The target is a DUF732 domain-containing protein from Roseofilum.

Target sequence: MNQSVSFDDFLPTLLTPVESQAYQAIGQEQALELGQQTCSALNSGQTLEEHVRNVAQQLVSDGITEEQAQAIGGLSGKVIVAAVATLCPQHTTQLQQLELPLR

Starting nanobody, numbered sequentially along the chain: EVQLVESGGGLVQAGGSLRLSCAASGFTLRPLNMYWYRQAPGKEREWVAAINIFGGTTYADSVKGRFTISRDNSKNTVYLQMNSLKPEDTAVYYCNVIAFDEDLNLVRYWGQGTQVTVSS

Backbone model:
């Protein structure tokens, strides 16, 4: 029998080792909450491109080092992809704007 | 209807090579992650290798350096190049993918498997 894939099961499959360390540090509950915020933004009419830009701006505003930004930024991008794929898949066509090979 | 069709299994001498293929068809959207698992007689199915939608690859320790996973998105096909085969690699090898179903749920799909037998 085929088994459905949740956000918590899918997200780790996308991460590099350094992104996985960042994920372990923030935890599953925080990552899921960020994913739900992605879906809320998209459901309210924000484009995926606008949401990605807002997340990136928030990371810059938080004053983290460049090394921290790569791990946290990478994790944030993967959270967005996993959220669209598992929590709000009606928005999956927008993932193609991020050059993901869905077609 | 969704299909995963494995091929490339067979009998090979220790030290030899095989290339497994798994063609995915019938999916509305291209599979996101693709995997190889294997199951030796009397053992639980174990993960062997993964390739995600970003092209990132990971391997079980027992196959690192000997096996290579790759994908061809134009054919919706995942491959497993198996080099330096050992009798311990004898197993049924299963293709597995994460892909959307017709209702846009993200679901894991399994192939029927292909036998690999490595003789000493």

All structures and effects on binding here are computed, not measured, and may be mistaken.

The first mutant makes three mutations in the starting nanobody, our initial parent: R30T, F54W and F100L. Arg30 in CDR1 hydrogen-bonds to the target's backbone from Pro101 to Arg103. Phe54 in CDR2 sits among the target's Leu14, Lys78, Val81 and Leu100, and Phe100 in CDR3 rests on its Ala85 and Thr92. The mutant ranks far worse and cannot be placed reliably on the target. Tryptophan may be too large for its pocket, but the three effects cannot be separated.

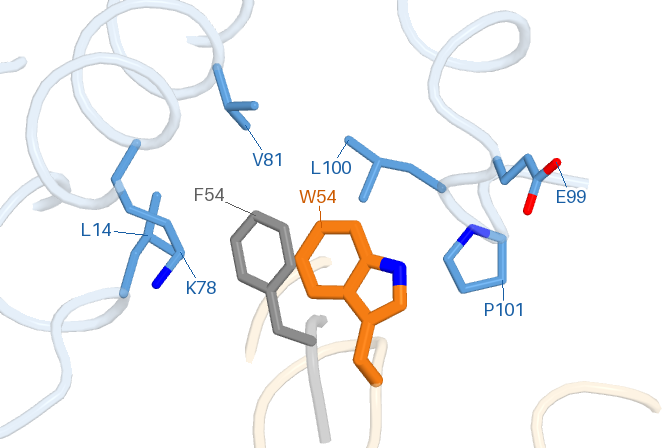
F54W, overlaid on the parent's pose, near target Leu14, Lys78, Val81 and Leu100, with the old side chain gray, the new one orange and target residues blue. The close-ups each come from a single predicted structure, whose polar contacts are dashed; the description keeps to bonds found in a majority of the models.

Next come N52K and L104F. Asn52 in CDR2 hydrogen-bonds to the backbone of target Thr13 and lies against Leu14, while Leu104 in CDR3 touches target Pro89. The pair is computed to be strongly unfavorable, leaving the binding geometry uncertain. One plausible cause is that lysine is too long to reproduce asparagine's close hydrogen bond.

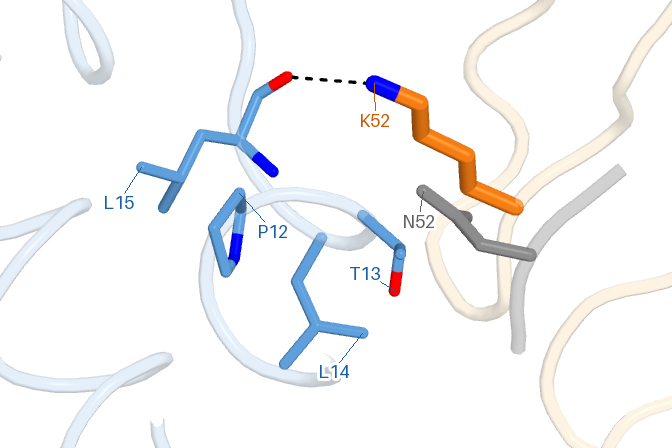
N52K beside target Pro12, Thr13, Leu14 and Leu15.

Now consider N33Q with L106M. Asn33 in CDR1 hydrogen-bonds to target Thr13. Leu106 in CDR3 pairs its backbone with that of target Val5 and sets its side chain against Val5 and Phe10. The modelled interaction gets much weaker, and no dependable complex emerges. Both mutations preserve the general chemistry but add reach and flexibility, so exact shape may matter at one or both sites.

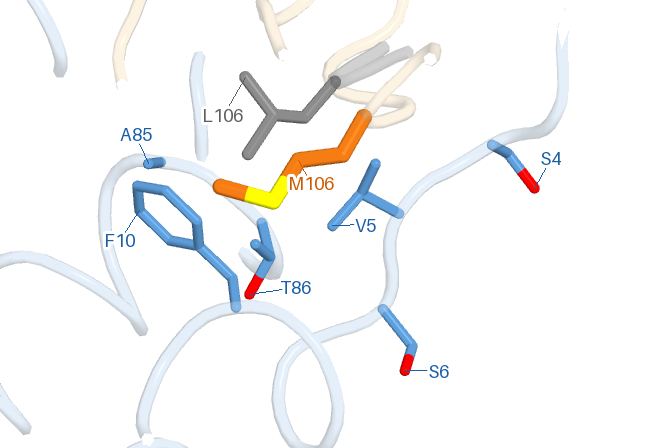
L106M, overlaid on the parent's pose, near target Val5, Phe10, Ala85 and Thr86.

Another mutant combines L29Y, N52G and F100H. Leu29 in CDR1 only grazes target Thr92 and Leu102, whereas Asn52 holds the backbone of target Thr13 and Phe100 covers target Ala85 and Thr92. It ranks worse than the parent, and its placement is unresolved. Glycine cannot supply a side-chain hydrogen bond and histidine is more polar than phenylalanine, so either could contribute.

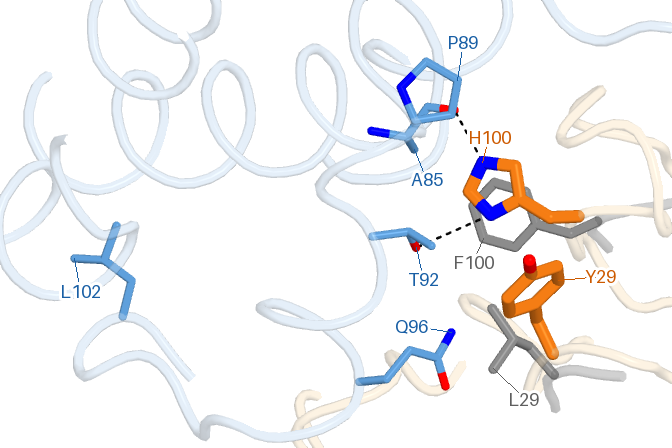
F100H and L29Y with target Ala85, Pro89, Thr92, Gln96 and Leu102.

N52Y changes only the asparagine that meets target Thr13 and Leu14. By itself, it is computed to be highly unfavorable. There is no trustworthy pose to inspect, but a bulky ring probably cannot fit where the small amide reaches the target's backbone.

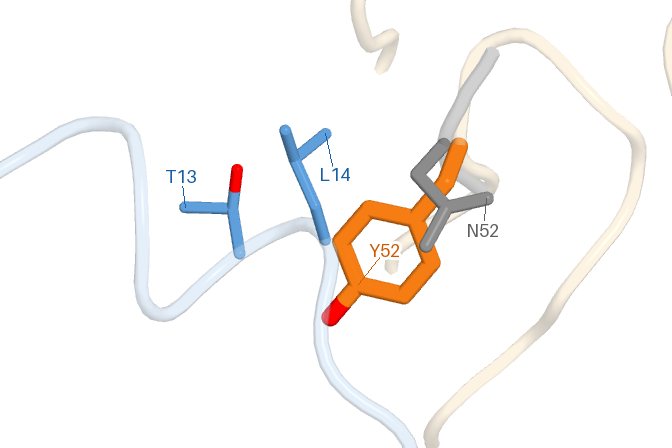
N52Y, overlaid on the parent's pose, beside target Thr13 and Leu14.

N52L gives the same site, facing target Thr13 and Leu14, a side chain close to asparagine in size. This mutant ranks far worse, again without a settled orientation. Bulk alone is therefore an unlikely explanation, and the position seems to need both the compact shape and the hydrogen bonding of asparagine.

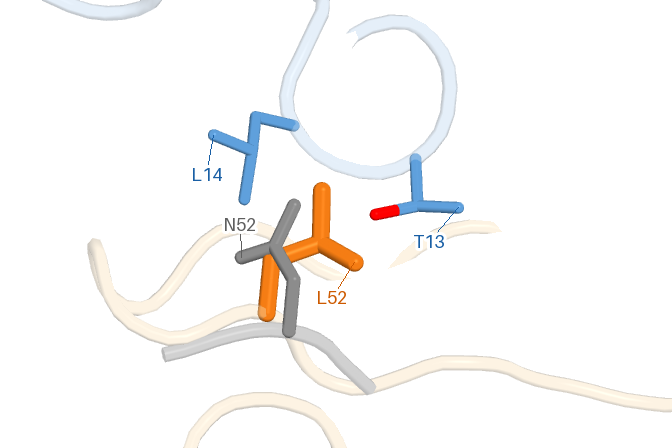
N52L beside target Thr13 and Leu14.

R30W replaces the arginine that hydrogen-bonds to the target's tail, from Pro101 to Arg103. The modelled interaction is essentially unchanged, and the parent is retained. Trp30 lies against target Gln96 and Leu102, and the binder's Val107 gains a contact with target Gln3. The new packing may roughly offset the lost hydrogen bonds.

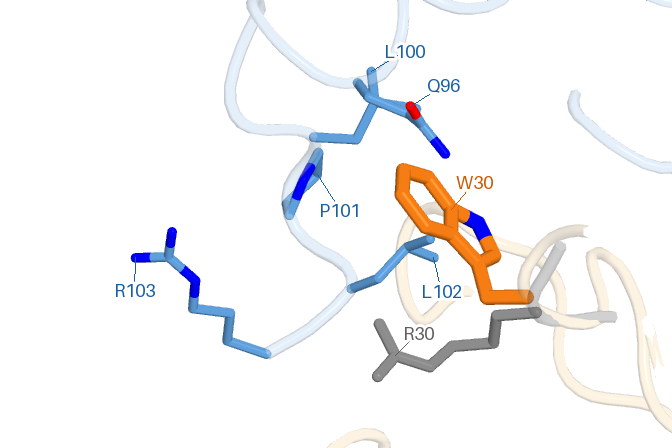
R30W near target Gln96 and Leu100 through Arg103.

I53L moves the branch point of a CDR2 side chain that touches target Leu100. The mutation is computed to be favorable, and this mutant becomes the parent. Leu53 keeps that contact and also reaches target Leu14, perhaps bridging the two hydrophobic residues more fully.

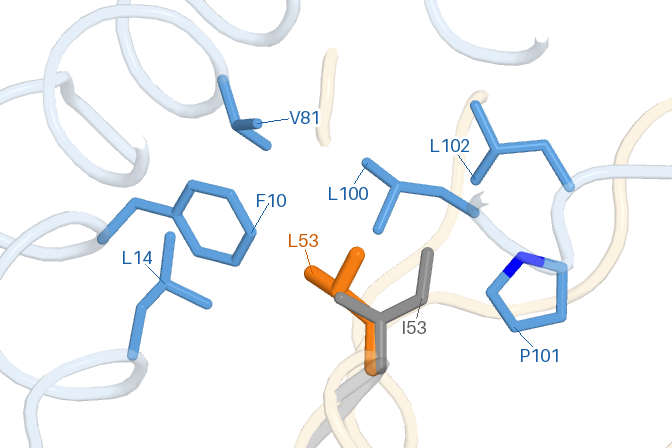
I53L among target Phe10, Leu14, Val81 and Leu100.

F100R, L106I and V107M all fall in CDR3. Phe100 rests on target Ala85 and Thr92, Leu106 on target Val5 and Phe10, and Val107 on target Asn2. Together they make the modelled interaction much weaker, and the new contacts cannot be assigned. A charge facing Ala85 could be costly, as could a beta-branched side chain where the backbones pair.

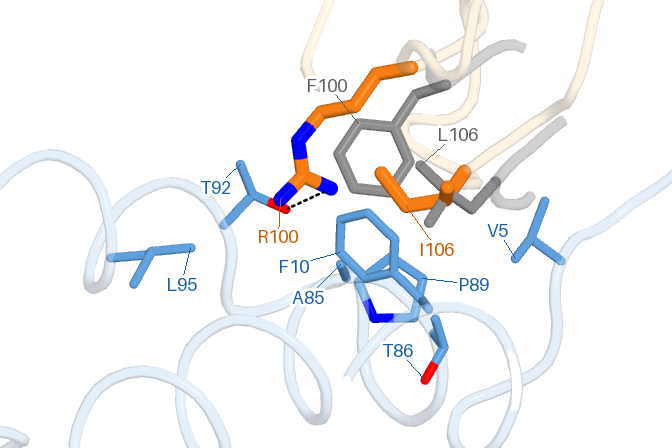
L106I and F100R with target Val5, Phe10, Ala85 and Thr92.

Staying in CDR3, take I98V, L104K and L106V. Ile98 and Leu106 share target Val5 and Phe10, and Leu104 meets target Pro89. The result ranks far worse, with no clear way of docking. Two shorter side chains may leave the hydrophobic patch underfilled, though the lysine could also be responsible.

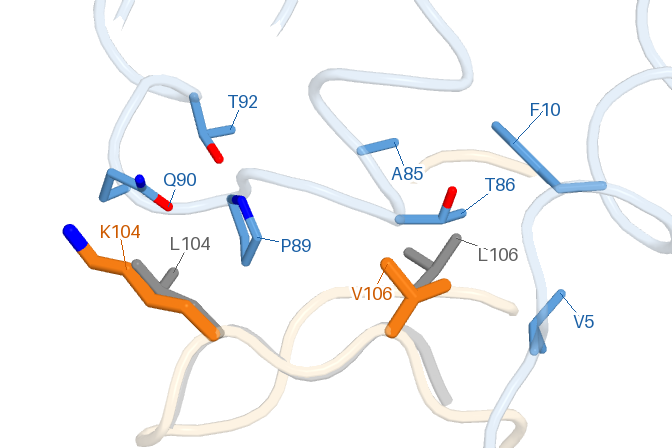
L106V and L104K with target Val5, Phe10, Pro89 and Gln90.

R30F returns to the arginine that bonds with the backbone of the target's tail. It is computed to be very unfavorable, and the complex is poorly defined. Since tryptophan is tolerated here, albeit in the earlier parent, losing arginine's hydrogen bonds is not a sufficient reason. The contacts do not explain the difference.

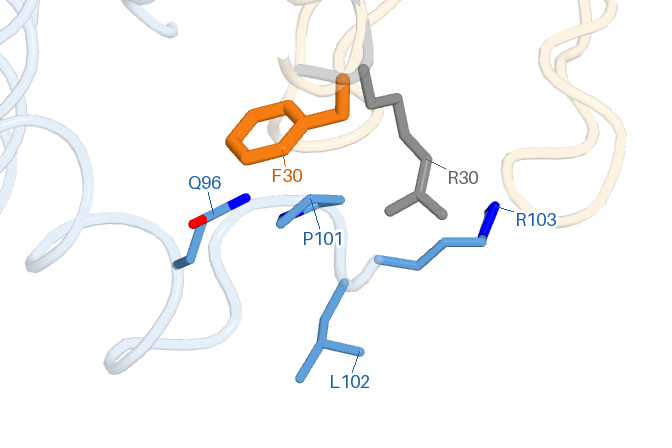
R30F near target Gln96, Pro101, Leu102 and Arg103.

Y35W enlarges a CDR1 tyrosine that just brushes target Thr13. The mutant ranks worse. Trp35 makes the same marginal contact, so the interface offers no evident cause.

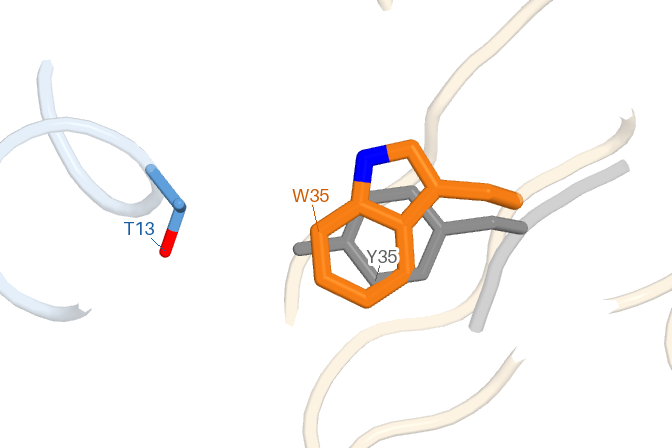
Y35W beside target Thr13.

The next mutant pairs the reversion L53I with N105V. Leu53 contacts target Leu14 and Leu100, while Asn105 in CDR3 has no consistent partner. The modelled interaction gets stronger, giving a new parent. Ile53 now only skims target Leu14, Val81 and Leu100, and Val105 lightly touches target Ser4. This sequence differs from the start by N105V alone, so valine accounts for the gain over the start. Its faint contact explains little, though it might influence the shape of the loop.

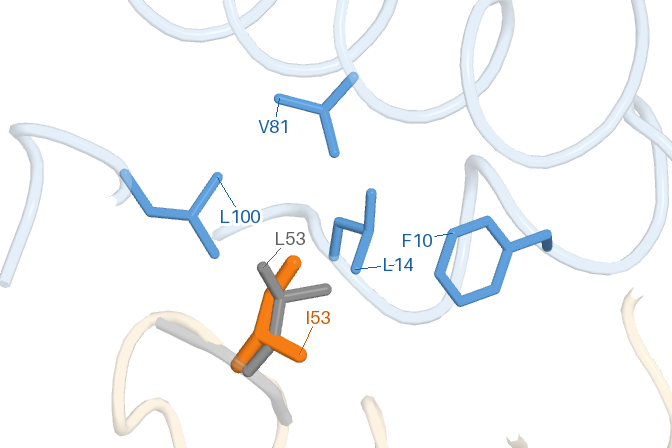
L53I among target Phe10, Leu14, Val81 and Leu100.

L29T and L106M alter one leucine that grazes target Thr92 and another seated on target Val5 and Phe10. The combination ranks far worse and yields no reliable pose. Every mutant so far that alters Leu106 fares badly, which suggests a need for leucine, although none changes it alone.

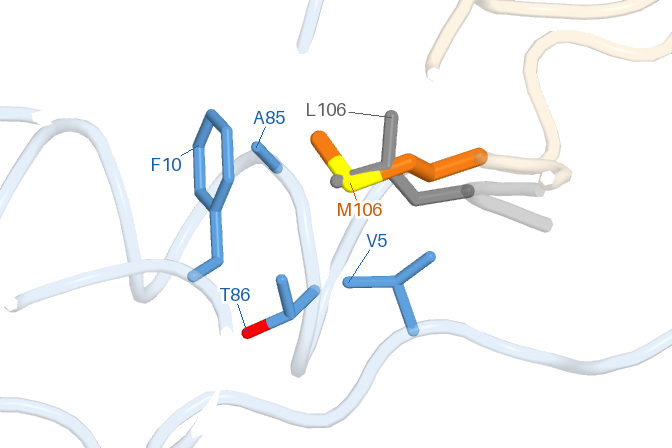
L106M with target Val5, Phe10, Ala85 and Thr86.

Now take N52E, G55Q and V107Q. Asn52 bonds to the backbone of target Thr13, Gly55 in CDR2 has no stable contact, and Val107 touches target Asn2. The set is computed to be strongly unfavorable. The binder shifts: Glu52 forms a salt bridge with target Lys78, Gln107 bonds to the backbone of target Gln3 and Ser4, and Gln55 stays unengaged. Ile53 settles onto target Val81, but Ile98 loses target Val5. The new polar contacts apparently fail to repay the lost ones, and charged glutamate cannot donate a hydrogen bond as asparagine can.

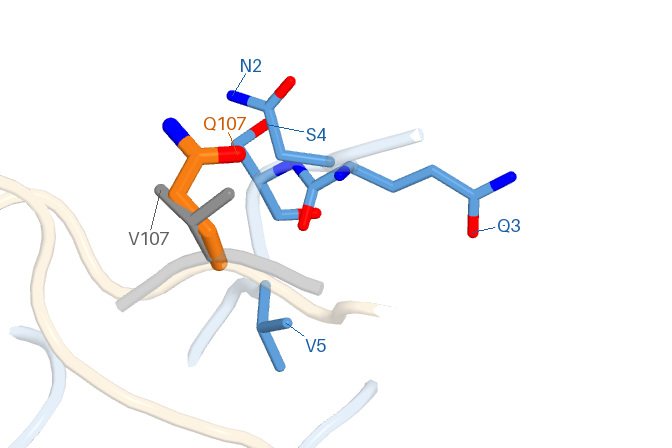
V107Q alongside target Asn2, Gln3, Ser4 and Val5.

Another mutant carries L29F, I53L and L104R. Leu29 is in light contact with target Thr92, as Ile53 is with target Leu14, Val81 and Leu100, while Leu104 leans on target Pro89. Here the modelled interaction gets weaker. Yet Phe29 reaches target Arg103, Leu53 meets target Leu14, Leu100 and Pro101, and Arg104 still touches target Pro89. These contacts do not account for the loss, though a charged side chain may suit the nonpolar proline ring less well.

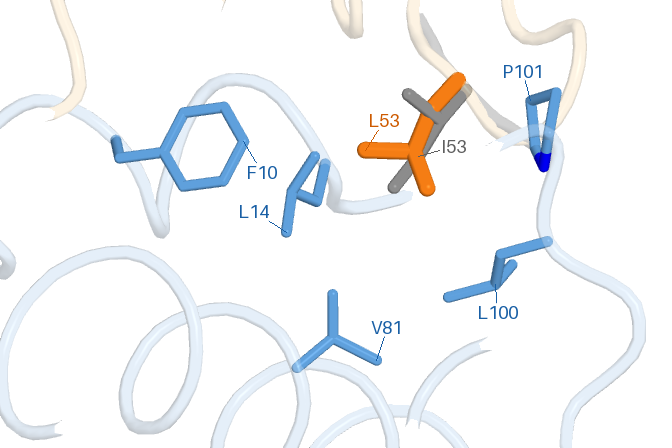
I53L near target Leu14, Val81, Leu100 and Pro101.

L29F appears again, now with R30S and T57I. In this parent Leu29 brushes target Thr92, Arg30 no longer holds the target steadily, and Thr57 in CDR2 has no regular partner. The mutant ranks better, and all three mutations are kept. Phe29 nestles against target Thr92, Leu102 and Arg103, Ser30 just reaches the target's tail, and Ile57 makes no lasting contact. The ring's broader packing is a plausible cause, perhaps with serine making room, but no mutant isolates it.

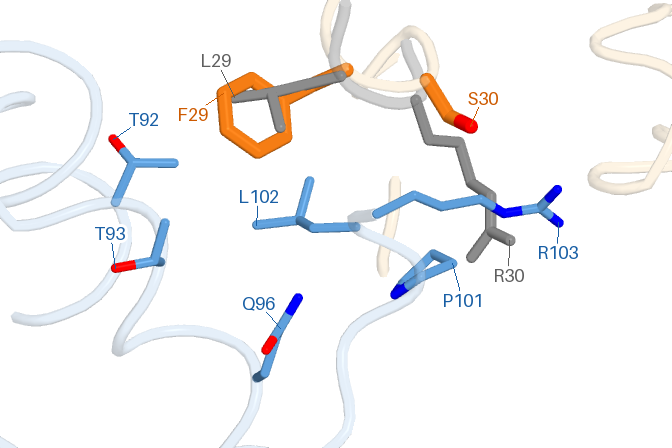
R30S and L29F with target Thr92, Gln96, Pro101, Leu102 and Arg103.

This is the best design overall. It carries L29F, R30S, T57I and N105V, ranks far better than the start, and has a confidently predicted interface.

Final sequence: EVQLVESGGGLVQAGGSLRLSCAASGFTFSPLNMYWYRQAPGKEREWVAAINIFGGITYADSVKGRFTISRDNSKNTVYLQMNSLKPEDTAVYYCNVIAFDEDLVLVRYWGQGTQVTVSS

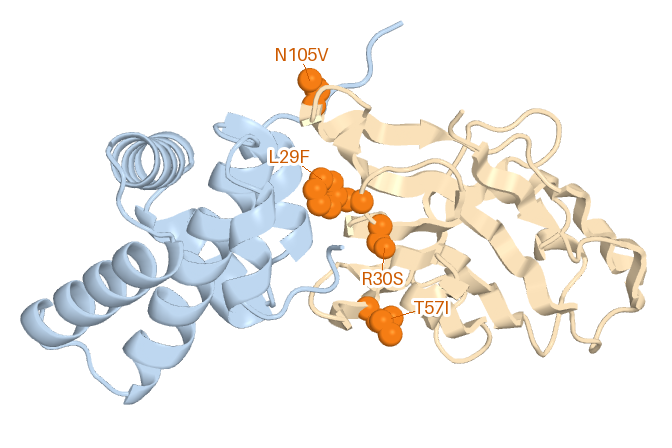
The whole final complex, with the target pale blue, the binder pale orange and side chains that differ from the start as orange spheres.

For this target, the predictions favor closely fitted hydrophobic side chains around a small polar anchor. The anchor is the binder's Asn33 and Asn52, both hydrogen-bonded to target Thr13, with the firmest evidence for Asn52. Beside it, Phe54 occupies the pocket of target Leu14, Lys78, Val81 and Leu100, supported by isoleucine or leucine at binder position 53. In CDR3, Ile98 and Leu106 cover target Val5 and Phe10, Phe100 covers target Ala85 and Thr92, and Leu104 meets target Pro89. The backbones of Leu106 and Arg108 pair with target Val5 and Gln3.

The predicted gains lie around this core: valine at binder position 105, and phenylalanine at 29 in company with Ser30 and Ile57. The predictions argue against replacing Asn52, enlarging Tyr35 to tryptophan or putting phenylalanine at 30. Less certainly, because these mutations come only in combinations, they also disfavor reshaping Leu106 and placing a positive charge at 100 or 104.